Designing a minibinder for a TonB C-terminal domain

The surface covered by this binder is a largely hydrophobic patch of strands, loop and helix on a TonB C-terminal domain-containing protein from Flavobacteriaceae. The 78-residue binder meets it mainly through its own strands, combining backbone hydrogen bonds with side-chain packing. All structures and binding effects described here come from computer predictions, not laboratory measurements.

Target: MNKILLLLFVTSVCFSQSDGVKMISDKIKSSEQTRFDSIAKSLNYKGGDQIKVTVLFTINDNGDIMDIMARSVHPEFEKEAIRVVSELPKMVPAEYNGKRISQKYTLPLVFEIETEKEKAKRLRKEKKQEESQKK

Starting binder: DEKIKEFLKAMEPVVRELLKEDGLPSDDFELEALPFENGGALVYVTIPNPEDGEMESVFLFFFENKDEFEKAYNEVVQ

Each round makes substitutions in the current lead, the best design so far, and is judged against it.

Q: Binder V58, on strand 3, only grazes target I4. What does V58R do?

A: Predicted affinity is higher, and this becomes the current lead. The pose shifts, R58 packs against target V110, and binder F59 gains target L109. Arginine's long side chain may reach a surface that valine cannot.

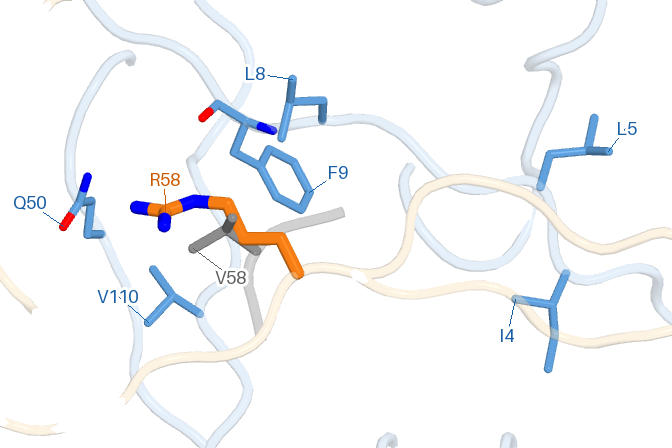
V58R near target I4, Q50 and V110, with the old side chain gray, the new one orange and target residues blue. Here and below, any dashes link polar atoms that lie close in one sampled model; the text goes by what most predictions agree on, which may be fewer bonds.

Q: Binder L18, in helix 1, rests on target L8 and V21, while E75, in helix 2, has no steady contact. What follows from L18W with E75P?

A: Predicted affinity is about the same, so the lead stays. In a shifted pose, W18 only brushes target V21 and P75 makes no steady contact. The packing of L18 seems dispensable.

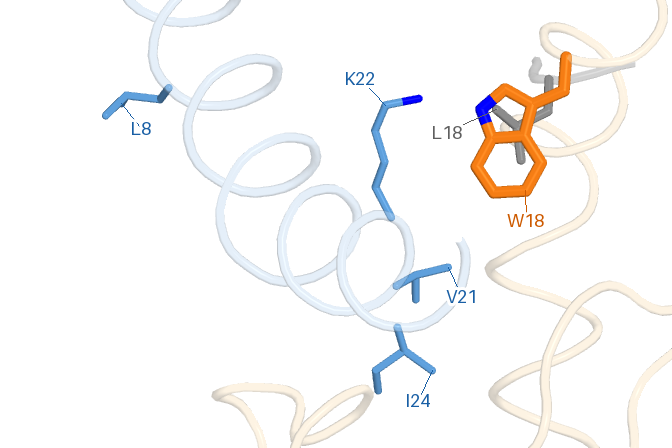
L18W beside target L8, V21 and I24.

Q: Binder F59, on strand 3, packs against target L107 and L109 and shares a backbone hydrogen bond with L7. How does F59M fare alongside E75R, at that free helix position?

A: The variant is a comparable predicted binder and is not kept. M59 scarcely reaches target L109, and R75 grazes D19, suggesting that the aromatic ring is not essential.

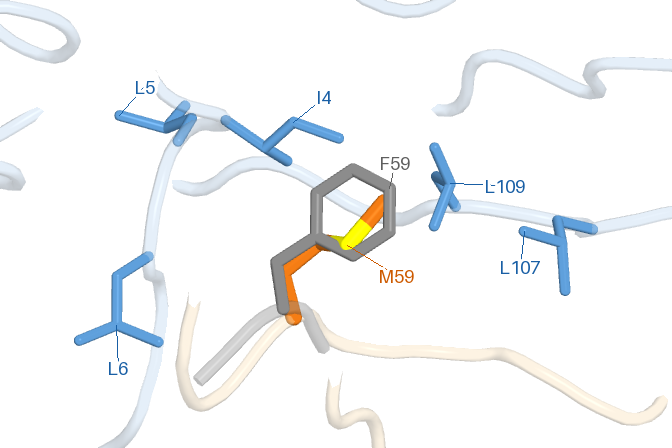
F59M with target L107 and L109.

Q: Binder R58 lies against target V110. What happens with R58I?

A: This is a poorer predicted binder. The pose moves, and I58 packs on target L7 instead. A short, branched side chain may be unable to hold the position beside V110.

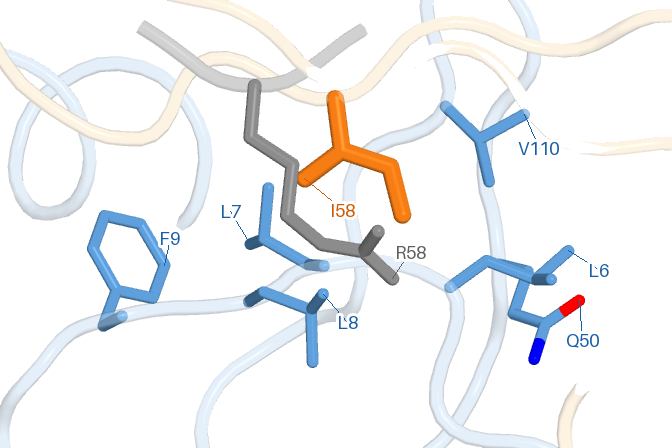
R58I among target L7, Q50 and V110.

Q: And if R58Y puts a ring at that same contact with target V110?

A: Predicted affinity is lower. Y58 still meets V110, but the pose changes and binder F61 loses target I24. Touching V110 is apparently not enough, and arginine's flexibility or charge may matter.

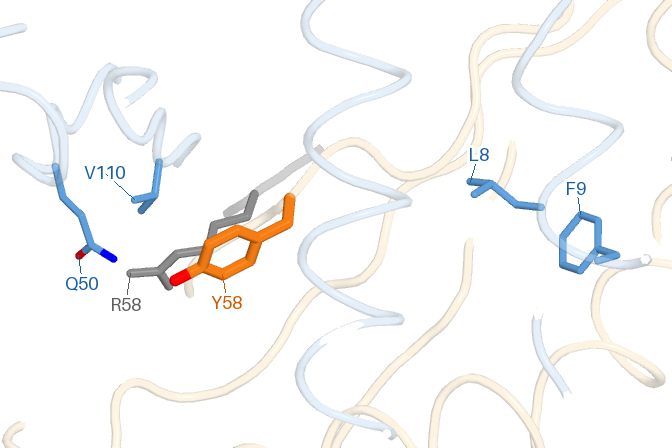
R58Y near target Q50 and V110.

Q: Binder D22, in helix 1, has no steady partner, and F62, on strand 3, packs against target K3, L88 and P89. What comes of D22I with F62Y?

A: Predicted affinity barely moves, and the lead stands. With the pose shifted, I22 meets target F9, while Y62 keeps L88 and P89, plausibly because its ring resembles the old one.

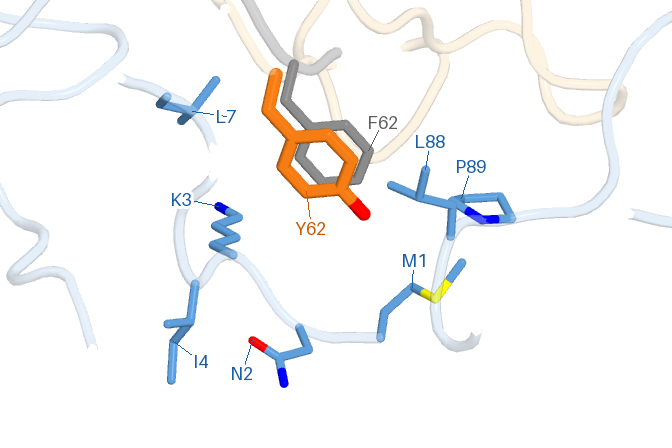
F62Y with target K3, L88 and P89.

Q: Binder P35, on strand 1, holds target V92 through packing and a backbone hydrogen bond, and F59 touches target L7, L107 and L109. What about P35Y with F59K?

A: The pair gives a poorer predicted binder. Y35 preserves the V92 contacts, but K59 has no steady partner, the pose shifts, and binder S57 stops packing on target P108. A charge beside leucines may be unfavorable, though either substitution could be responsible.

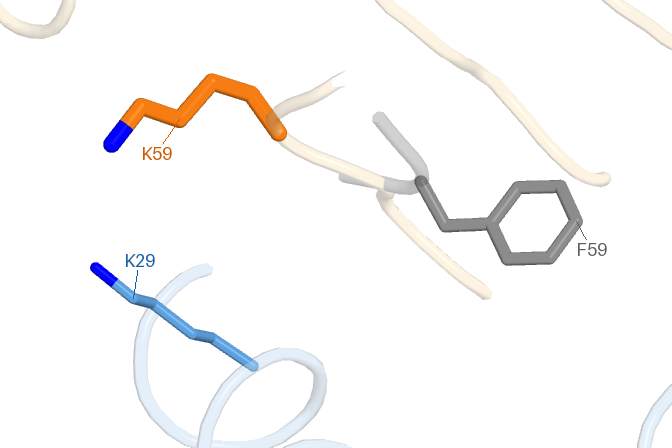
F59K near target K29, with the old binder laid onto the new pose.

Q: Binder E37, in a loop, packs on target K90 and hydrogen-bonds with it through the backbone. S57, on strand 3, makes backbone bonds to target P108 and V110 and packs on P108 and L109. How do E37Q and S57V perform?

A: Together they make a better predicted binder, which takes over as the current lead. Q37 keeps K90, adds hydrogen bonds to the backbone of target N62 and M91, and packs on M91 and V92. V57 retains serine's contacts, while binder F59 loses target L109. Glutamine's amide can donate hydrogen bonds where glutamate cannot, and valine favors strands, so either or both may help.

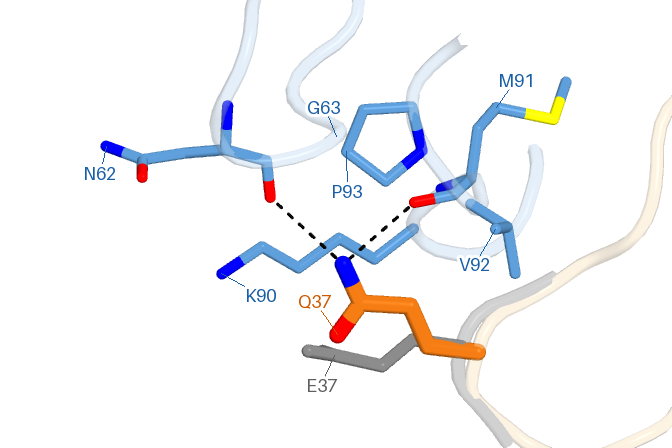
E37Q with target N62, K90, M91 and V92.

Q: In this lead, binder R58 packs against target V10 and V110. What is the effect of R58G?

A: Predicted affinity falls. G58 has no steady contact, and the pose shifts. Binder V57 loses its backbone bond to target V110, V14 loses target V21, and F62 loses target I4. Glycine probably both removes packing and loosens the strand.

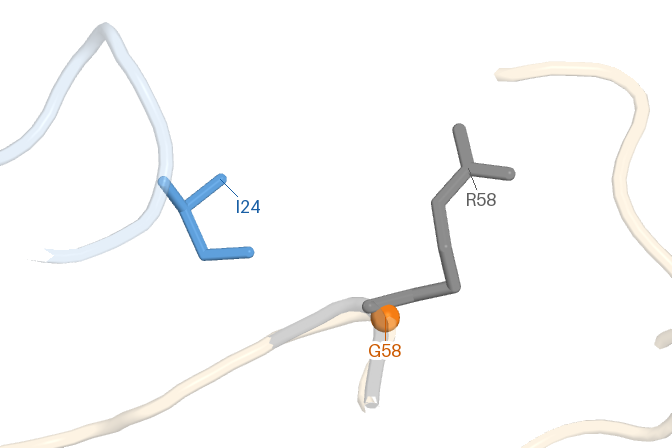
R58G near target I24, with the old binder laid onto the new pose.

Q: Binder E21, in helix 1, touches target C14, and R58 sits on target V10 and V110. What does E21Q do together with R58Y?

A: The result is a poorer predicted binder. Q21 merely skims target F15, and Y58 skims L8. Binder E56 gains a salt bridge to target K52, but V57 loses its backbone bond to V110. R58Y is the likelier cause, since it also lowers predicted affinity alone.

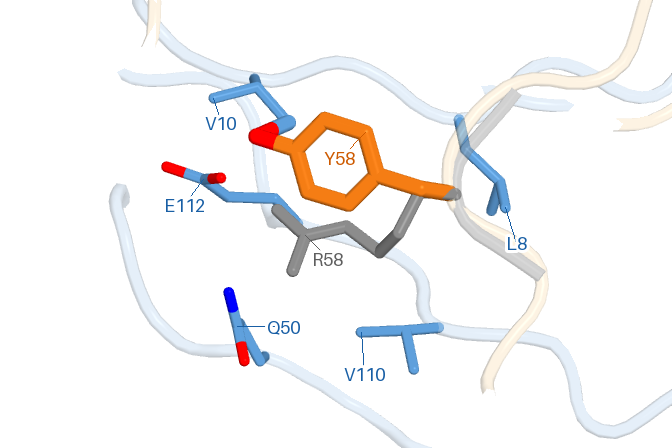
R58Y among target L8, V10, V110 and E112.

Q: Binder E75 now packs on target M23 and forms a salt bridge with K27. How does E75A compare?

A: Predicted affinity is essentially unchanged, and the lead remains. A75 just grazes target G20, the pose moves, and binder F62 loses target I4 and L5. The salt bridge appears to contribute little.

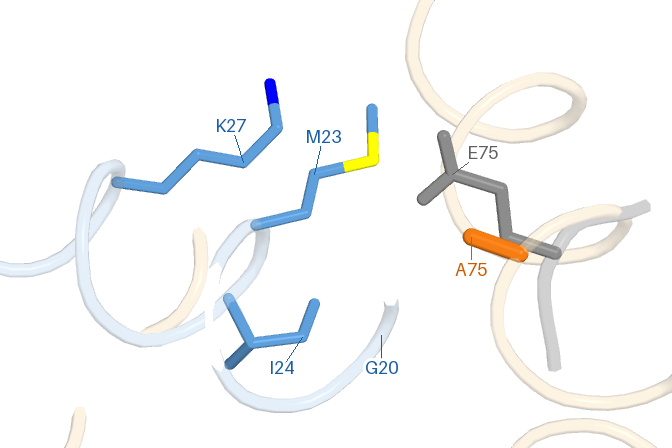
E75A beside target G20, M23 and K27.

Q: Binder D22 packs on and hydrogen-bonds to target S12, while F62 lies against target I4, L5, L88 and P89. What follows from D22K with F62R?

A: Predicted affinity rises, making this the current lead. In a shifted pose, K22 forms a salt bridge with target E118, and R62 forms one with E32 while still packing on L88. Matching these acidic residues probably helps, although neither substitution is tested alone.

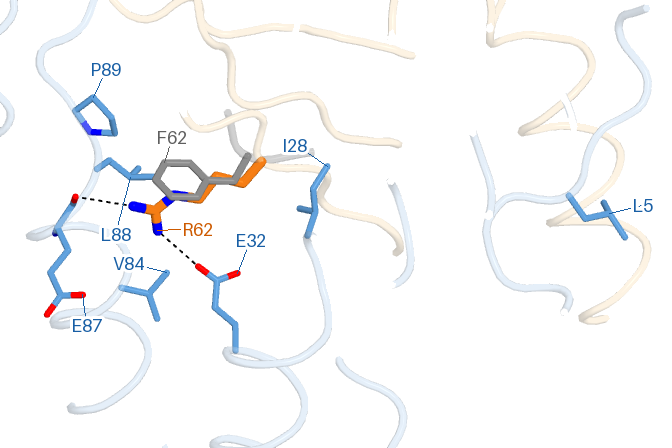
F62R with target E32, L88 and P89.

Q: The binder's own E32, on strand 1, has no steady target contact. What does E32F do?

A: It yields a similar predicted binder and is set aside. The pose shifts, but F32 finds no steady partner either, so the ring likely has nothing to pack against.

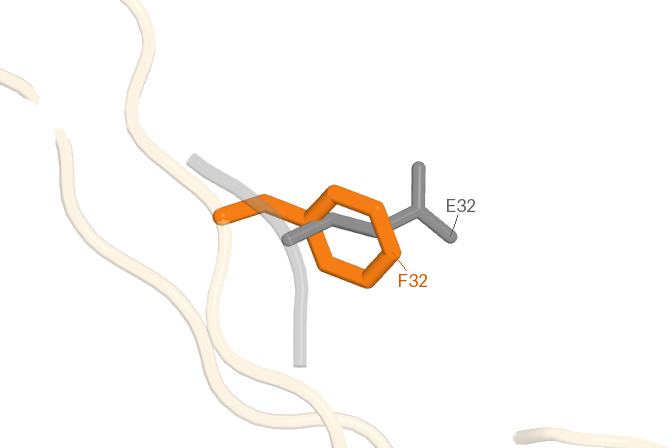
E32F, with no target residue close enough to draw.

Q: Binder V15, in helix 1, has no steady contact, and L34, on strand 1, nestles against target F57, M91 and Y105. What happens with V15L and L34D?

A: Predicted affinity is far lower. The model cannot place the binder with confidence, so the new contacts are unknown. Burying aspartate among hydrophobic side chains is the likely problem, though V15L may contribute.

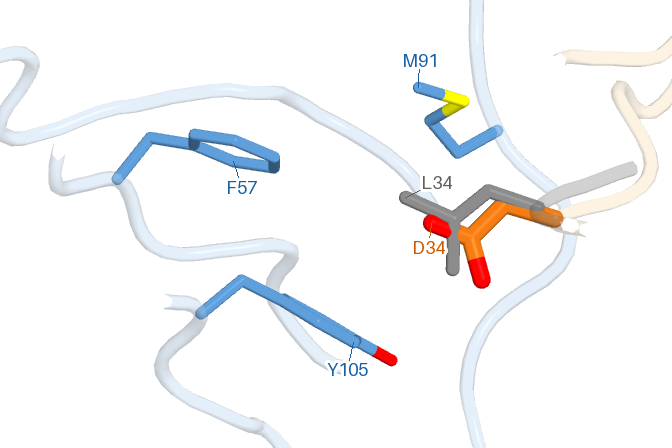
L34D with target F57, M91 and Y105, the variant laid onto the earlier design's pose.

Q: Binder F36, on strand 1, covers target L88, P89 and M91. V57 makes backbone bonds to target P108 and V110 and packs on P108 and L109. How do F36I and V57P fare?

A: This is a much poorer predicted binder. I36 loses target L88, and P57 packs on L107 and P108 without the backbone bonds. Binder L34 also loses target F57, and E56 loses target V110. Proline lacks an amide hydrogen and probably breaks the strand pairing, while the smaller isoleucine may add to the cost.

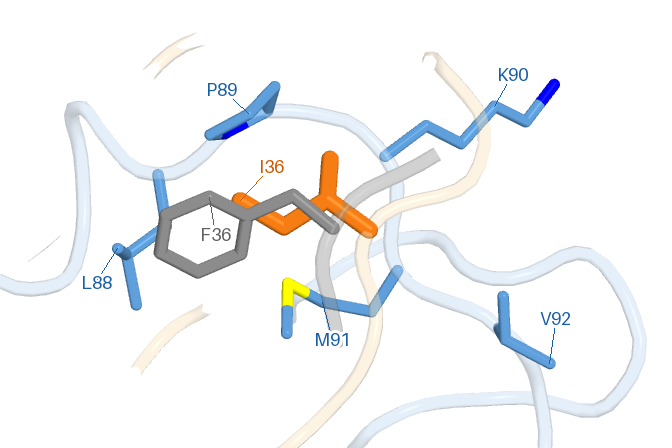
F36I against target L88, P89 and M91.

Q: Neither binder M11, in helix 1, nor F59 has a steady target contact in this lead. What comes of M11A with F59Y?

A: Predicted affinity holds about level, and the lead is retained. A11 brushes target I24 and Y59 packs on I28, while binder R58 loses target V110. These changes may offset each other.

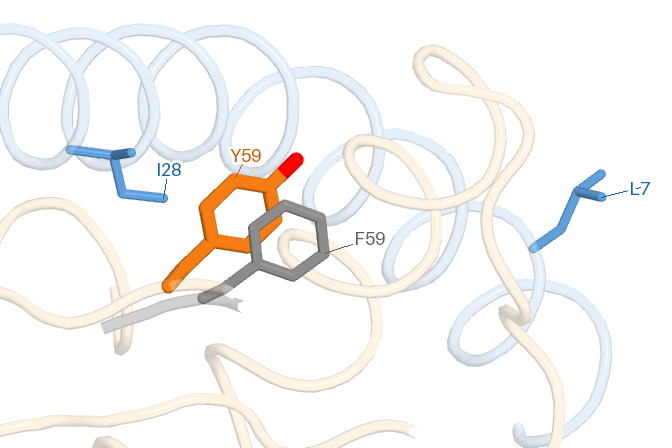
F59Y near target L7 and I28.

Q: Binder P50 sits in a loop with no steady target contact. What does P50K do?

A: There is no appreciable change in predicted affinity, and the substitution is not kept. K50 also lacks a steady partner, probably because it lies away from the interface.

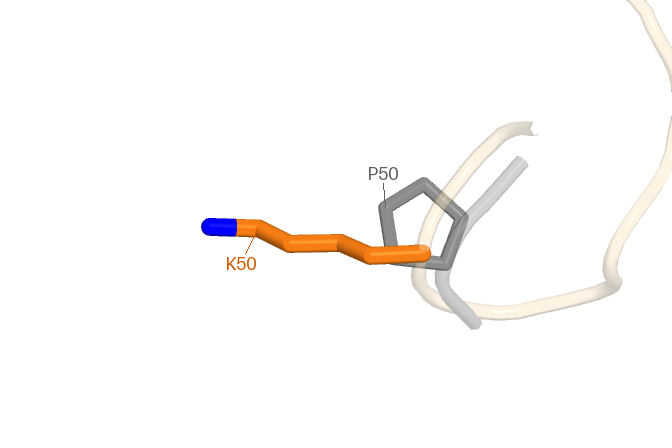
P50K, with no target residue near enough to show.

The best design overall comes from round 12 and carries D22K, E37Q, S57V, V58R and F62R. It is a far better predicted binder than the starting design, and its interface is modelled with confidence.

Final binder: DEKIKEFLKAMEPVVRELLKEKGLPSDDFELEALPFQNGGALVYVTIPNPEDGEMEVRFLFRFENKDEFEKAYNEVVQ

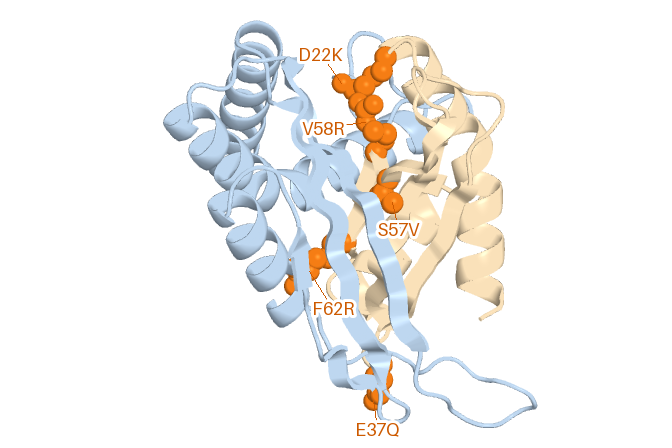
The final complex, with the target pale blue, the binder pale orange and side chains that differ from the start as orange spheres.

The predictions favor a hydrophobic center held by backbone hydrogen bonds. Binder position 34 suits a nonpolar side chain against target F57, M91 and Y105, and position 36 a large one over L88, P89 and M91. Binder P35 and Q37 pair with the backbone of target V92 and K90, with glutamine's amide adding further bonds. Position 57 suits a strand-forming residue, such as valine, that can pair with target P108 and V110.

Around this center, the predictions favor long, positive side chains. Arginine at 58 outperforms valine, isoleucine, tyrosine and glycine, and in the final model it packs on target V110 and forms a salt bridge with E112. Binder K22 and R62, favored as a pair, reach target E118 and E32. The predictions argue against replacing R58 and, on evidence from paired substitutions, against aspartate at 34, proline at 57, a smaller residue at 36 and possibly lysine at 59. Changes tried at binder positions 32, 50 and 75 bring no predicted gain.